# Nanobody mutations against a DUF2283 domain-containing protein

A glutamate on a target strand is the most distinctive residue of this site, met in the starting nanobody (VHH) by side chains from CDR2 and backbone from CDR3. The target is a DUF2283 domain-containing protein from Leptospiraceae, possibly one domain of it. Every structure and every verdict on binding here comes from prediction, not measurement.

Target sequence: MNQAEKFKKTLERYIDYRGIDIILHLKNGTVIELDKNRRLNGDIVIKNGKTGIVAEIEISEIQKAEFFAA

Starting nanobody: QVQLQESGGGLVQAGGSLRLSCAASGRTFSIYGMGWFRQAPGKEREFVATILLKSGNIYYTDSVKGRFTISRDNAKNTVYLQMNSLKPDDTAVYYCAAASRSYIEVGDPESYDYWGQGTQVTVSS

Here is the predicted structure of the unmutated complex.
């Protein structure tokens, strides 16, 4: 299993947990904290958007994810 | 570069229908989302509808749900906005927009890299 497949499986495991905070660091330097409506659909992370709709992020743009006990 | 050209605007009576088209040309392989925004005189540009090409997801602003339908012709790099049950409050310049990035705030104009020149929709009472 290559590093990209391991990363996706780790994200799949934790994205549904309500008791952790998840912070994404994108390859362009953007830092995103996921909210409680976070979910993974295929290779797309979906979160609440600041305009009251959603934001969509391709997994391929994520440099790392940090997971913290809330 | 991507160029967007809207068509299909016009004058219509309240309760009527219009279909807008947006044709994309140029480096269209880089487009990850296409959608519609609108701007009435004296108001800020407002999100209407978008289709995201990687996920296949479609999003609408609340005031148009059930009345407007966004669709795409994959073979022609064209998106459409079918507008039914039009109201005077729908009067605006409608802009086609395209996103060429992998992180898209759906309702935020700053996520869209390319814009058409706009097409006027006027709904008379």
């Amino acid at each position: 299993m290559n590093q990209a497949e391991k990363f996706k499986k780790t994200l799949e495991r934790y994205i549904d947990y309500r008791g952790i905070d998840i912070i994404l660091h994108l390859k362009n330097g953007t830092v995103i904290e996921l909210d409680k409506n976070r979910r993974l659909n295929g290779d797309i992370v979906i979160k609440n958007g600041k305009t009251g709709i959603v934001a969509e992020i391709e997994i391929s743009e994520i440099q790392k994810a940090e997971f913290f006990a809330a | 570069q991507v160029q967007l050209q809207e068509s299909g605007g016009g004058l219509v009576q309240a309760g009527g229908s219009l279909r807008l088209s947006c044709a994309a040309s140029g480096r269209t392989f880089s487009i990850y989302g296409m959608g519609w925004f609108r701007q009435a005189p004296g108001k800020e540009r407002e999100f209407v509808a978008t289709i995201l090409l990687k996920s296949g997801n479609i999003y609408y602003t609340d005031s148009v749900k059930g009345r407007f339908t966004i669709s795409r012709d994959n073979a022609k790099n064209t998106v459409y906005l079918q507008m039914n049950s039009l109201k005077p409050d729908d009067t605006a310049v409608y802009y086609c927009a395209a996103a060429s990035r992998s992180y898209i705030e759906v309702g935020d104009p700053e996520s869209y890299d390319y814009w058409g020149q706009g097409t006027q929709v006027t709904v008379s009472s």

Numbering runs sequentially along each chain, without an antibody scheme. The glutamate is Glu56, and CDR3 pairs with its strand through backbone hydrogen bonds to target Val54, Glu56 and Glu58. Mutations are always in the binder. Each mutant is compared with the reference, the best design so far, which is initially the starting nanobody.

Mutant 1. Isoleucine 104 to leucine and aspartate 108 to serine both alter CDR3. Ile104 makes a backbone hydrogen bond with target Glu56, and Asp108 forms a salt bridge with target Lys50. The pair is predicted to be severely damaging. No reliable pose emerges. Serine lacks the charge for the salt bridge and leucine favors strand geometry less than isoleucine, so either could be responsible.

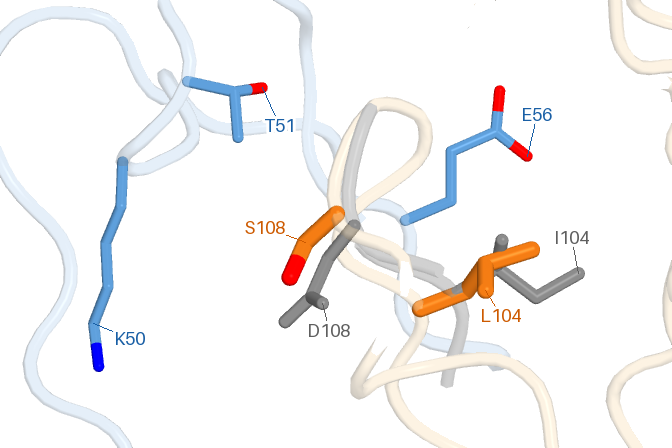
Isoleucine 104 to leucine and aspartate 108 to serine near target Lys50 and Glu56, with old side chains gray, new ones orange and target residues blue. Each close-up shows one of several predicted models, with close polar atoms joined by dashes; only those that persist from model to model count as bonds in the text.

Mutant 2. Tyrosine 103 to phenylalanine removes the hydroxyl from a CDR3 ring that rests on target Leu26, Ile32, Ala55 and Ile57. The mutation is predicted to be tolerated, with little change, and the reference keeps tyrosine. Phenylalanine touches the same residues, suggesting that this hydrophobic patch needs the ring more than the hydroxyl.

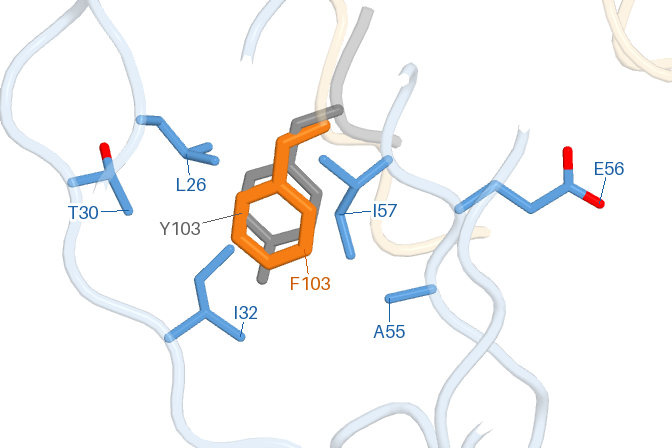
Tyrosine 103 to phenylalanine beside target Leu26, Ile32, Ala55 and Ile57.

Mutant 3. Tyrosine 59 to asparagine comes with tyrosine 103 to leucine. Tyr59, in CDR2, lies across target Ile53, Val54 and Glu56 and hydrogen-bonds to the last, while Tyr103 covers the hydrophobic patch. The mutant is a far poorer predicted binder. Its placement is uncertain. Losing both rings probably removes much buried surface, though their shares cannot be separated.

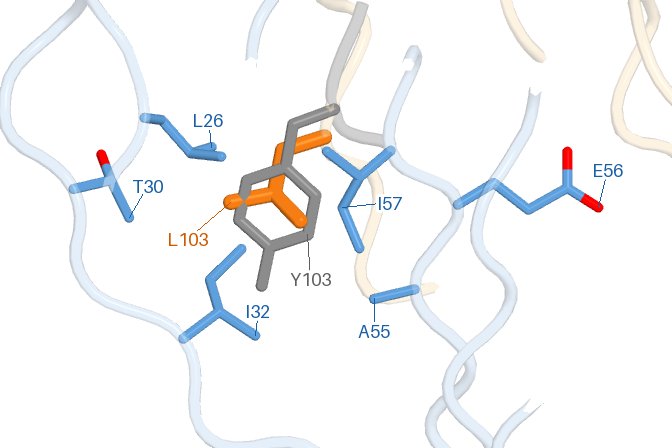
Tyrosine 103 to leucine beside target Leu26, Ile32, Ala55 and Ile57.

Mutant 4. Isoleucine 104 to valine and valine 106 to alanine shorten residues whose backbones pair with target Glu56 and Val54, respectively. Val106 also sits against target Ile53 and Val54. The modelled interface deteriorates sharply, leaving no dependable pose. The smaller side chains can still make backbone bonds, so lost packing or a less stable loop is a plausible cause.

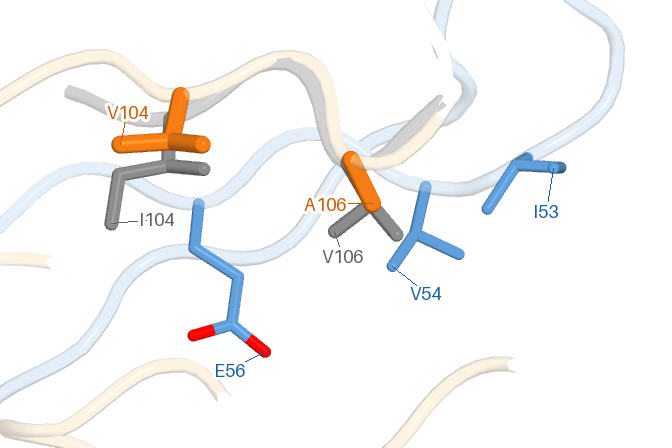
Isoleucine 104 to valine and valine 106 to alanine near target Ile53, Val54 and Glu56.

Mutant 5. Serine 102 to asparagine accompanies isoleucine 104 to asparagine. Ser102 touches target Glu58 and Glu61 and pairs its backbone with Glu58, as Ile104 does with Glu56. Together they are predicted to be highly damaging, and the complex cannot be modelled with confidence. Asparagine is a weak strand former, so the pairing may suffer at either position.

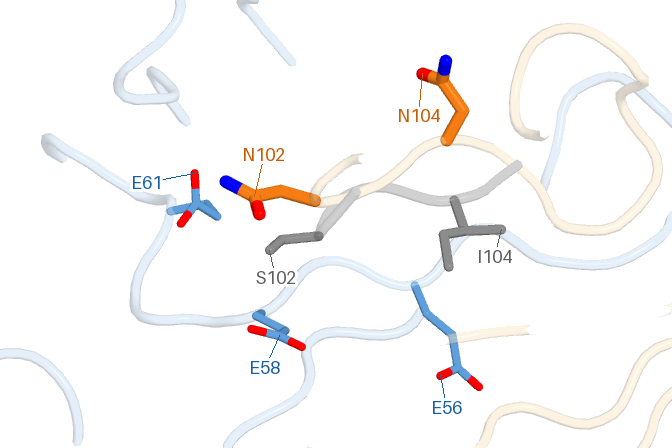
Serine 102 to asparagine and isoleucine 104 to asparagine, laid onto the reference pose near target Glu56, Glu58 and Glu61.

Mutant 6. Serine 55 to threonine adds a methyl group to a CDR2 residue that hydrogen-bonds to target Glu56. This is a poorer predicted binder. Thr55 touches target Ile44 and loses the hydrogen bond, perhaps because branching turns its hydroxyl away. A new salt bridge from binder Lys54 to target Glu58 and a hydrogen bond from binder Ser102 to target Glu61 do not compensate.

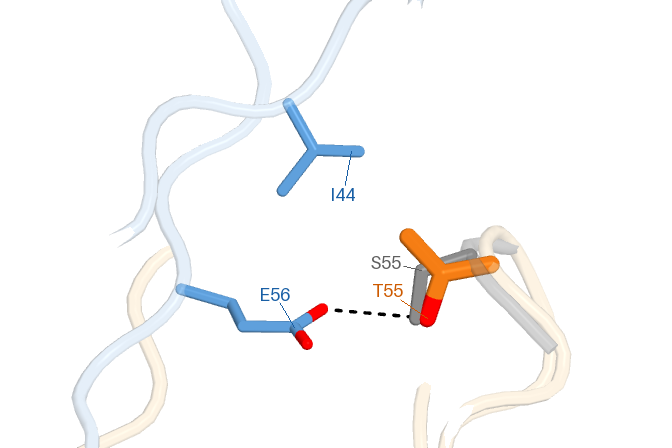
Serine 55 to threonine near target Ile44 and Glu56.

Mutant 7. Leucine 52 to tyrosine and serine 55 to histidine place rings in CDR2, where Leu52 leans on target Glu56 and Ser55 hydrogen-bonds to it. The modelled interface deteriorates greatly. With no trustworthy pose to inspect, crowding around the glutamate by one or both rings is only a guess.

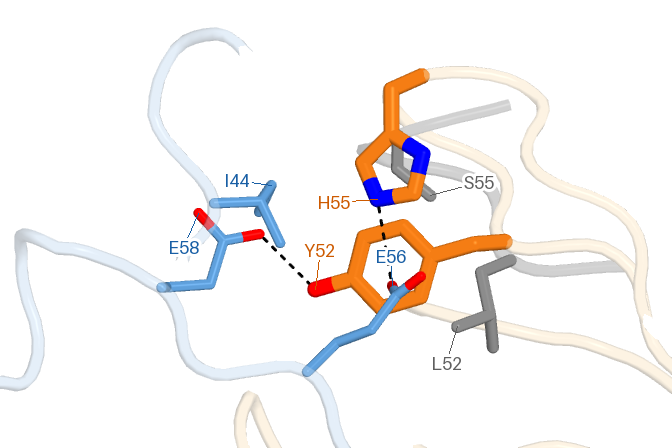
Leucine 52 to tyrosine and serine 55 to histidine near target Ile44, Glu56 and Glu58.

Mutant 8. Tyrosine 32 to lysine is paired with leucine 52 to methionine. Tyr32, in CDR1, only grazes target Glu58, and Leu52 contacts target Glu56. The pair is predicted to be advantageous and becomes the reference. Lys32 lies against Glu58 and forms a salt bridge with target Glu61, while Met52 keeps the Glu56 contact. Binder Ser102 gains a hydrogen bond to Glu61 but loses its backbone bond with Glu58, and binder Tyr103 leaves target Leu26. A positive charge plausibly suits this acidic corner, but methionine's flexibility may also help, and neither mutation is isolated.

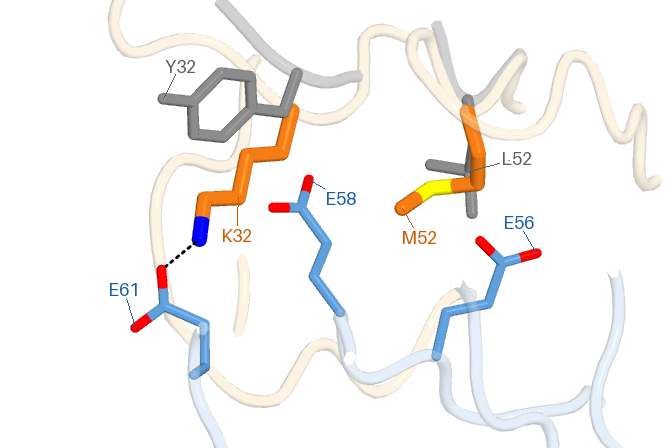
Tyrosine 32 to lysine and leucine 52 to methionine near target Glu56, Glu58 and Glu61.

Mutant 9. The mutations are serine 55 to tryptophan and isoleucine 104 to lysine. Ser55 now touches target Ile44 as well as bonding to Glu56, whose backbone pairs with Ile104. Predicted binding is poorer. Trp55 reaches target Gly42 and Ile44 without the hydrogen bond, and Lys104 preserves the backbone pairing. Binder Lys54 gains a salt bridge to target Asp43 and Ser102 pairs with target Glu58 again, but Lys32 loses its bridge to target Glu61. The missing bond at position 55 echoes the threonine result, although Lys104 may share the cost.

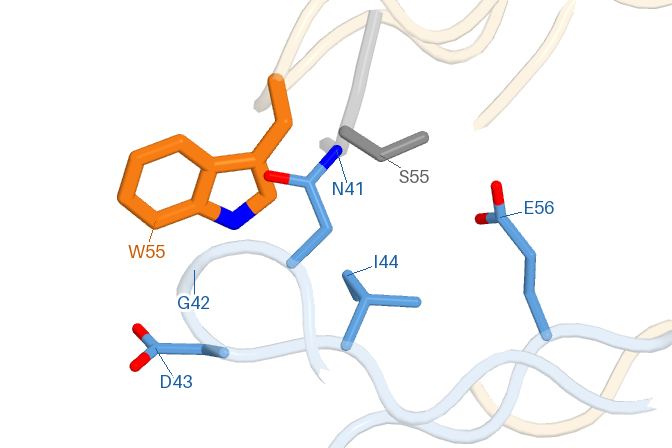
Serine 55 to tryptophan near target Gly42, Ile44 and Glu56.

Mutant 10. Methionine 52 to arginine introduces a positive charge where methionine rests against target Glu56. It is predicted to be damaging. Arg52 forms salt bridges with target Glu56 and Glu58, and binder Ser102 regains its backbone bond with Glu58. However, the hydrogen bonds from binder Ser55 to Glu56 and from Ser102 to target Glu61 disappear. Arginine seems to disturb an existing polar network, so charge complementarity alone is not enough.

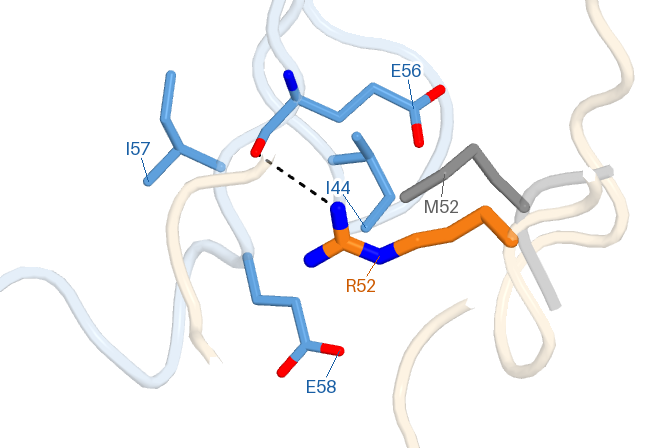
Methionine 52 to arginine near target Glu56 and Glu58.

Mutant 11. Valine 106 to methionine lengthens a residue that touches target Ile53 and Val54 and pairs with the Val54 backbone. The modelled interface deteriorates. Met106 retains those contacts and extends to target Glu56, but binder Ser55 loses its bond to Glu56 and binder Tyr59 lifts off Ile53. The longer chain probably intrudes on space that CDR2 uses.

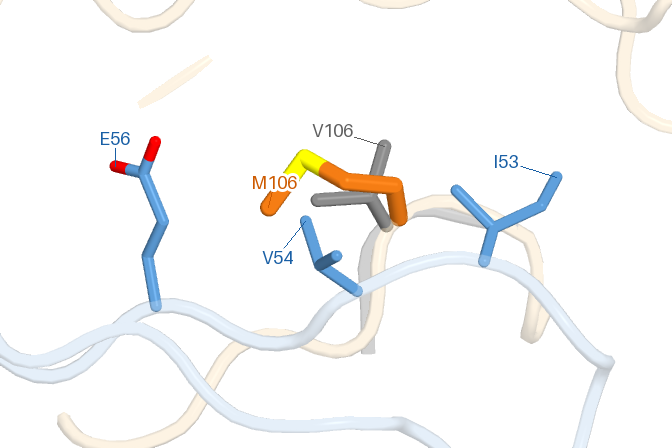
Valine 106 to methionine beside target Ile53, Val54 and Glu56.

Mutant 12. Serine 102 to glycine removes a side chain from a residue that touches and hydrogen-bonds to target Glu61. The mutant is a better predicted binder and takes over as the reference. Gly102 makes the backbone bond with target Glu58, and binder Tyr103 returns to target Leu26. Binder Lys32 gives up Glu61 and now bridges to Glu58, while Ser55 leaves target Ile44. Glycine may let CDR3 settle more closely, since the backbone bond alone also returned in mutants 9 and 10 without a net gain.

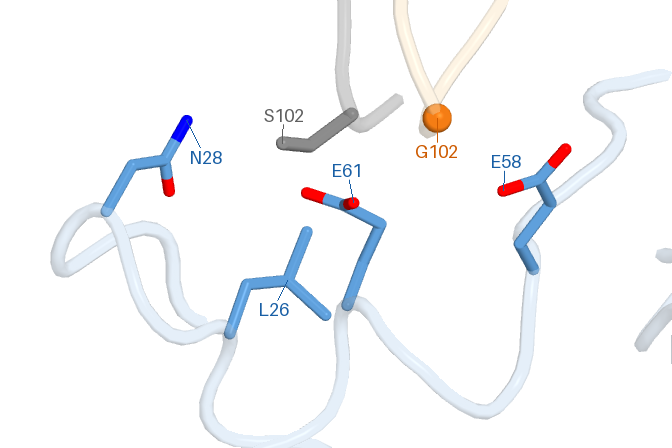
Serine 102 to glycine near target Leu26, Glu58 and Glu61.

Mutant 13. Lysine 32 to tyrosine is combined with glutamate 105 to valine. Lys32 holds the salt bridge to target Glu58, while Glu105 contacts target Gly49, Lys50 and Ala55 and hydrogen-bonds to the Lys50 backbone. The combination is predicted to be very damaging. Tyr32 touches Glu58 without a bridge, and Val105 merely brushes target Ile53, Val54 and Ala55. Binder Phe47 and Tyr59 lose Ile53, and binder Lys54 loses target Ile44. Tyr32 was workable in the starting design, which casts suspicion on valine's inability to bond to the Lys50 loop without proving it responsible.

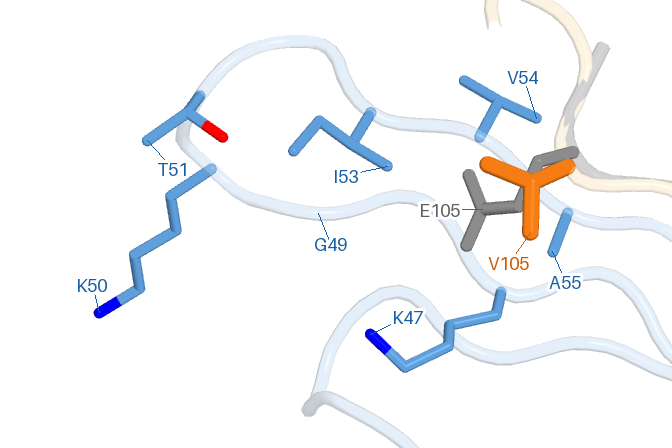
Glutamate 105 to valine near target Gly49, Lys50, Ile53, Val54 and Ala55.

Mutant 14. Tyrosine 103 to tryptophan and glycine 107 to alanine both enlarge CDR3 residues. Tyr103 now covers target Leu26, Thr30, Ile32, Ala55 and Ile57, and Gly107 skims target Thr51, Ile53 and Val54. The result is a much poorer predicted binder. Trp103 keeps its patch except for Ala55, and Ala107 makes no consistent contact. Binder Phe47 and Tyr59 lose Ile53, and binder Glu105 loses target Gly49. Either the bigger ring or the added methyl could displace the loop.

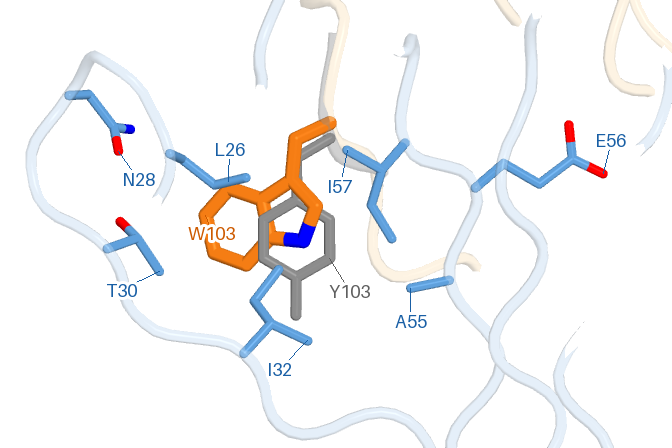
Tyrosine 103 to tryptophan beside target Leu26, Thr30, Ile32, Ala55 and Ile57.

Mutant 15. Tyrosine 59 to arginine replaces the ring that spans target Ile53, Val54 and Glu56 and hydrogen-bonds to Glu56. The modelled interface deteriorates markedly. Arg59 makes no salt bridge with the glutamate, instead touching Ile53 and bonding to its backbone. Binder Asn57 also reaches Ile53, but binder Phe47, Tyr103 and Glu105 lose target Ile53, Ala55 and Gly49, respectively. The rigid ring and its hydroxyl appear to help position the whole binder.

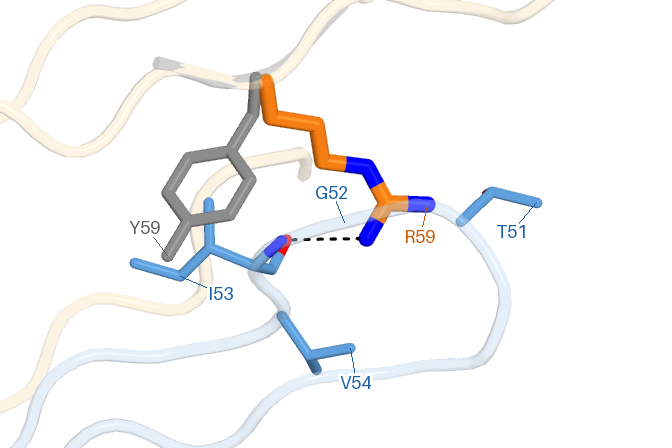
Tyrosine 59 to arginine near target Ile53 and Val54, with the old binder laid onto the new pose.

Mutant 16. Valine 106 to proline alters the residue that contacts target Ile53 and pairs with target Val54. The mutation is predicted to be strongly damaging. Pro106 still touches Val54 but loses the backbone bond and Ile53. Binder Phe47 and Tyr59 also leave Ile53, and Glu105 leaves target Gly49. Proline has no amide hydrogen to donate, which likely unfastens this end of the strand pairing.

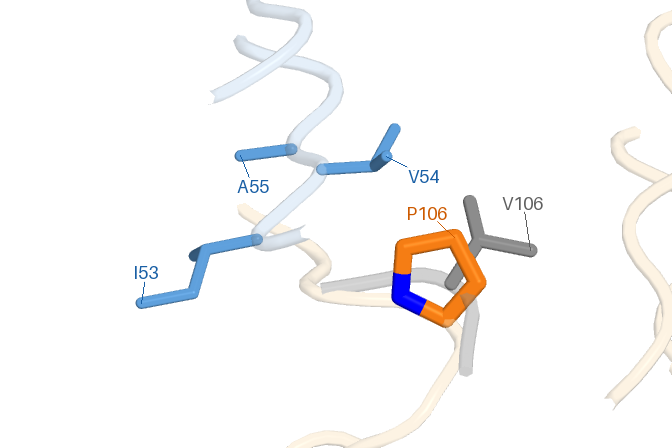
Valine 106 to proline beside target Ile53, Val54 and Ala55.

Mutant 17. Lysine 54 to tyrosine and tyrosine 59 to aspartate both fall in CDR2. Lys54 rests on target Ile44, and Tyr59 on target Ile53, Val54 and Glu56, bonding to the last. Predicted binding is far poorer. Tyr54 keeps Ile44 and adds a hydrogen bond to target Asp43, whereas Asp59 touches only Ile53. Losing the ring and placing an acid near Glu56 is the likelier cause, given that every replacement of Tyr59 fares badly, though Tyr54 is not tested alone.

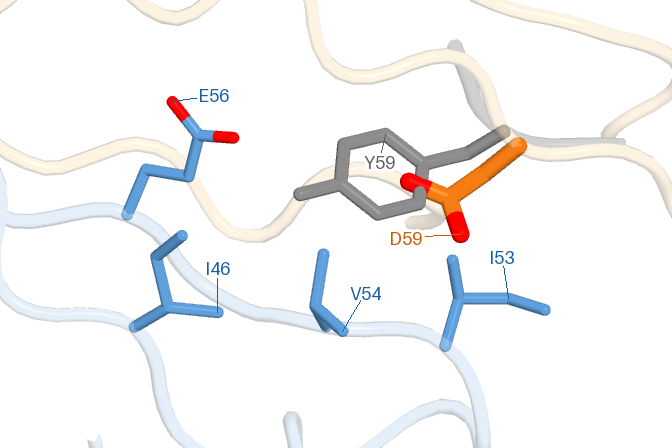
Tyrosine 59 to aspartate near target Ile53, Val54 and Glu56.

The best design overall is mutant 12, which carries tyrosine 32 to lysine, leucine 52 to methionine and serine 102 to glycine. It is a far better predicted binder than the start, with a confidently modelled interface.

Final nanobody: QVQLQESGGGLVQAGGSLRLSCAASGRTFSIKGMGWFRQAPGKEREFVATIMLKSGNIYYTDSVKGRFTISRDNAKNTVYLQMNSLKPDDTAVYYCAAASRGYIEVGDPESYDYWGQGTQVTVSS

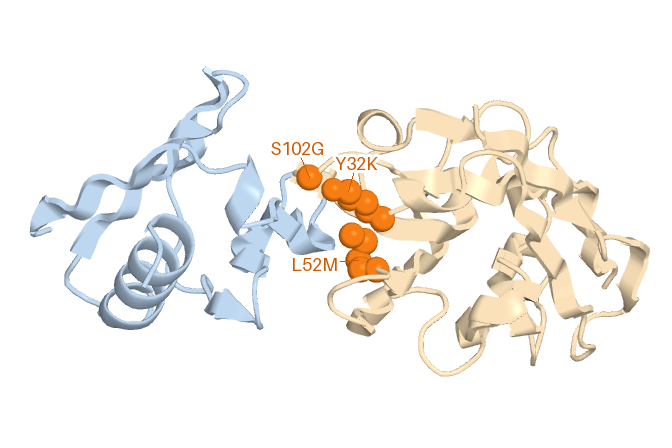
The final complex, with the target pale blue, the binder pale orange and side chains that differ from the start as orange spheres.

The predictions favor a CDR3 that pairs with target Val54, Glu56 and Glu58 through compact Val106, Ile104 and Gly102. Between them, position 103 suits tyrosine or phenylalanine on the hydrophobic patch around target Ile32 and Ile57, and Glu105 holds the backbone of the target's Lys50 loop.

Around target Glu56, they favor neutral hydrogen-bond donors at binder Ser55, Asn57 and Tyr59, with an uncharged chain such as methionine at position 52. Lysine at 32, supported only by paired mutations, complements the nearby target Glu58 and Glu61. Binder Phe47, Tyr59 and Val106 should stay on target Ile53, a contact that several of the poorest mutants partly lose.

The predictions argue against proline or methionine at 106, larger residues at 55, arginine at 52 and any tested replacement of Tyr59. New contacts here tend not to repay a broken hydrogen bond to target Glu56 or an interrupted strand pairing.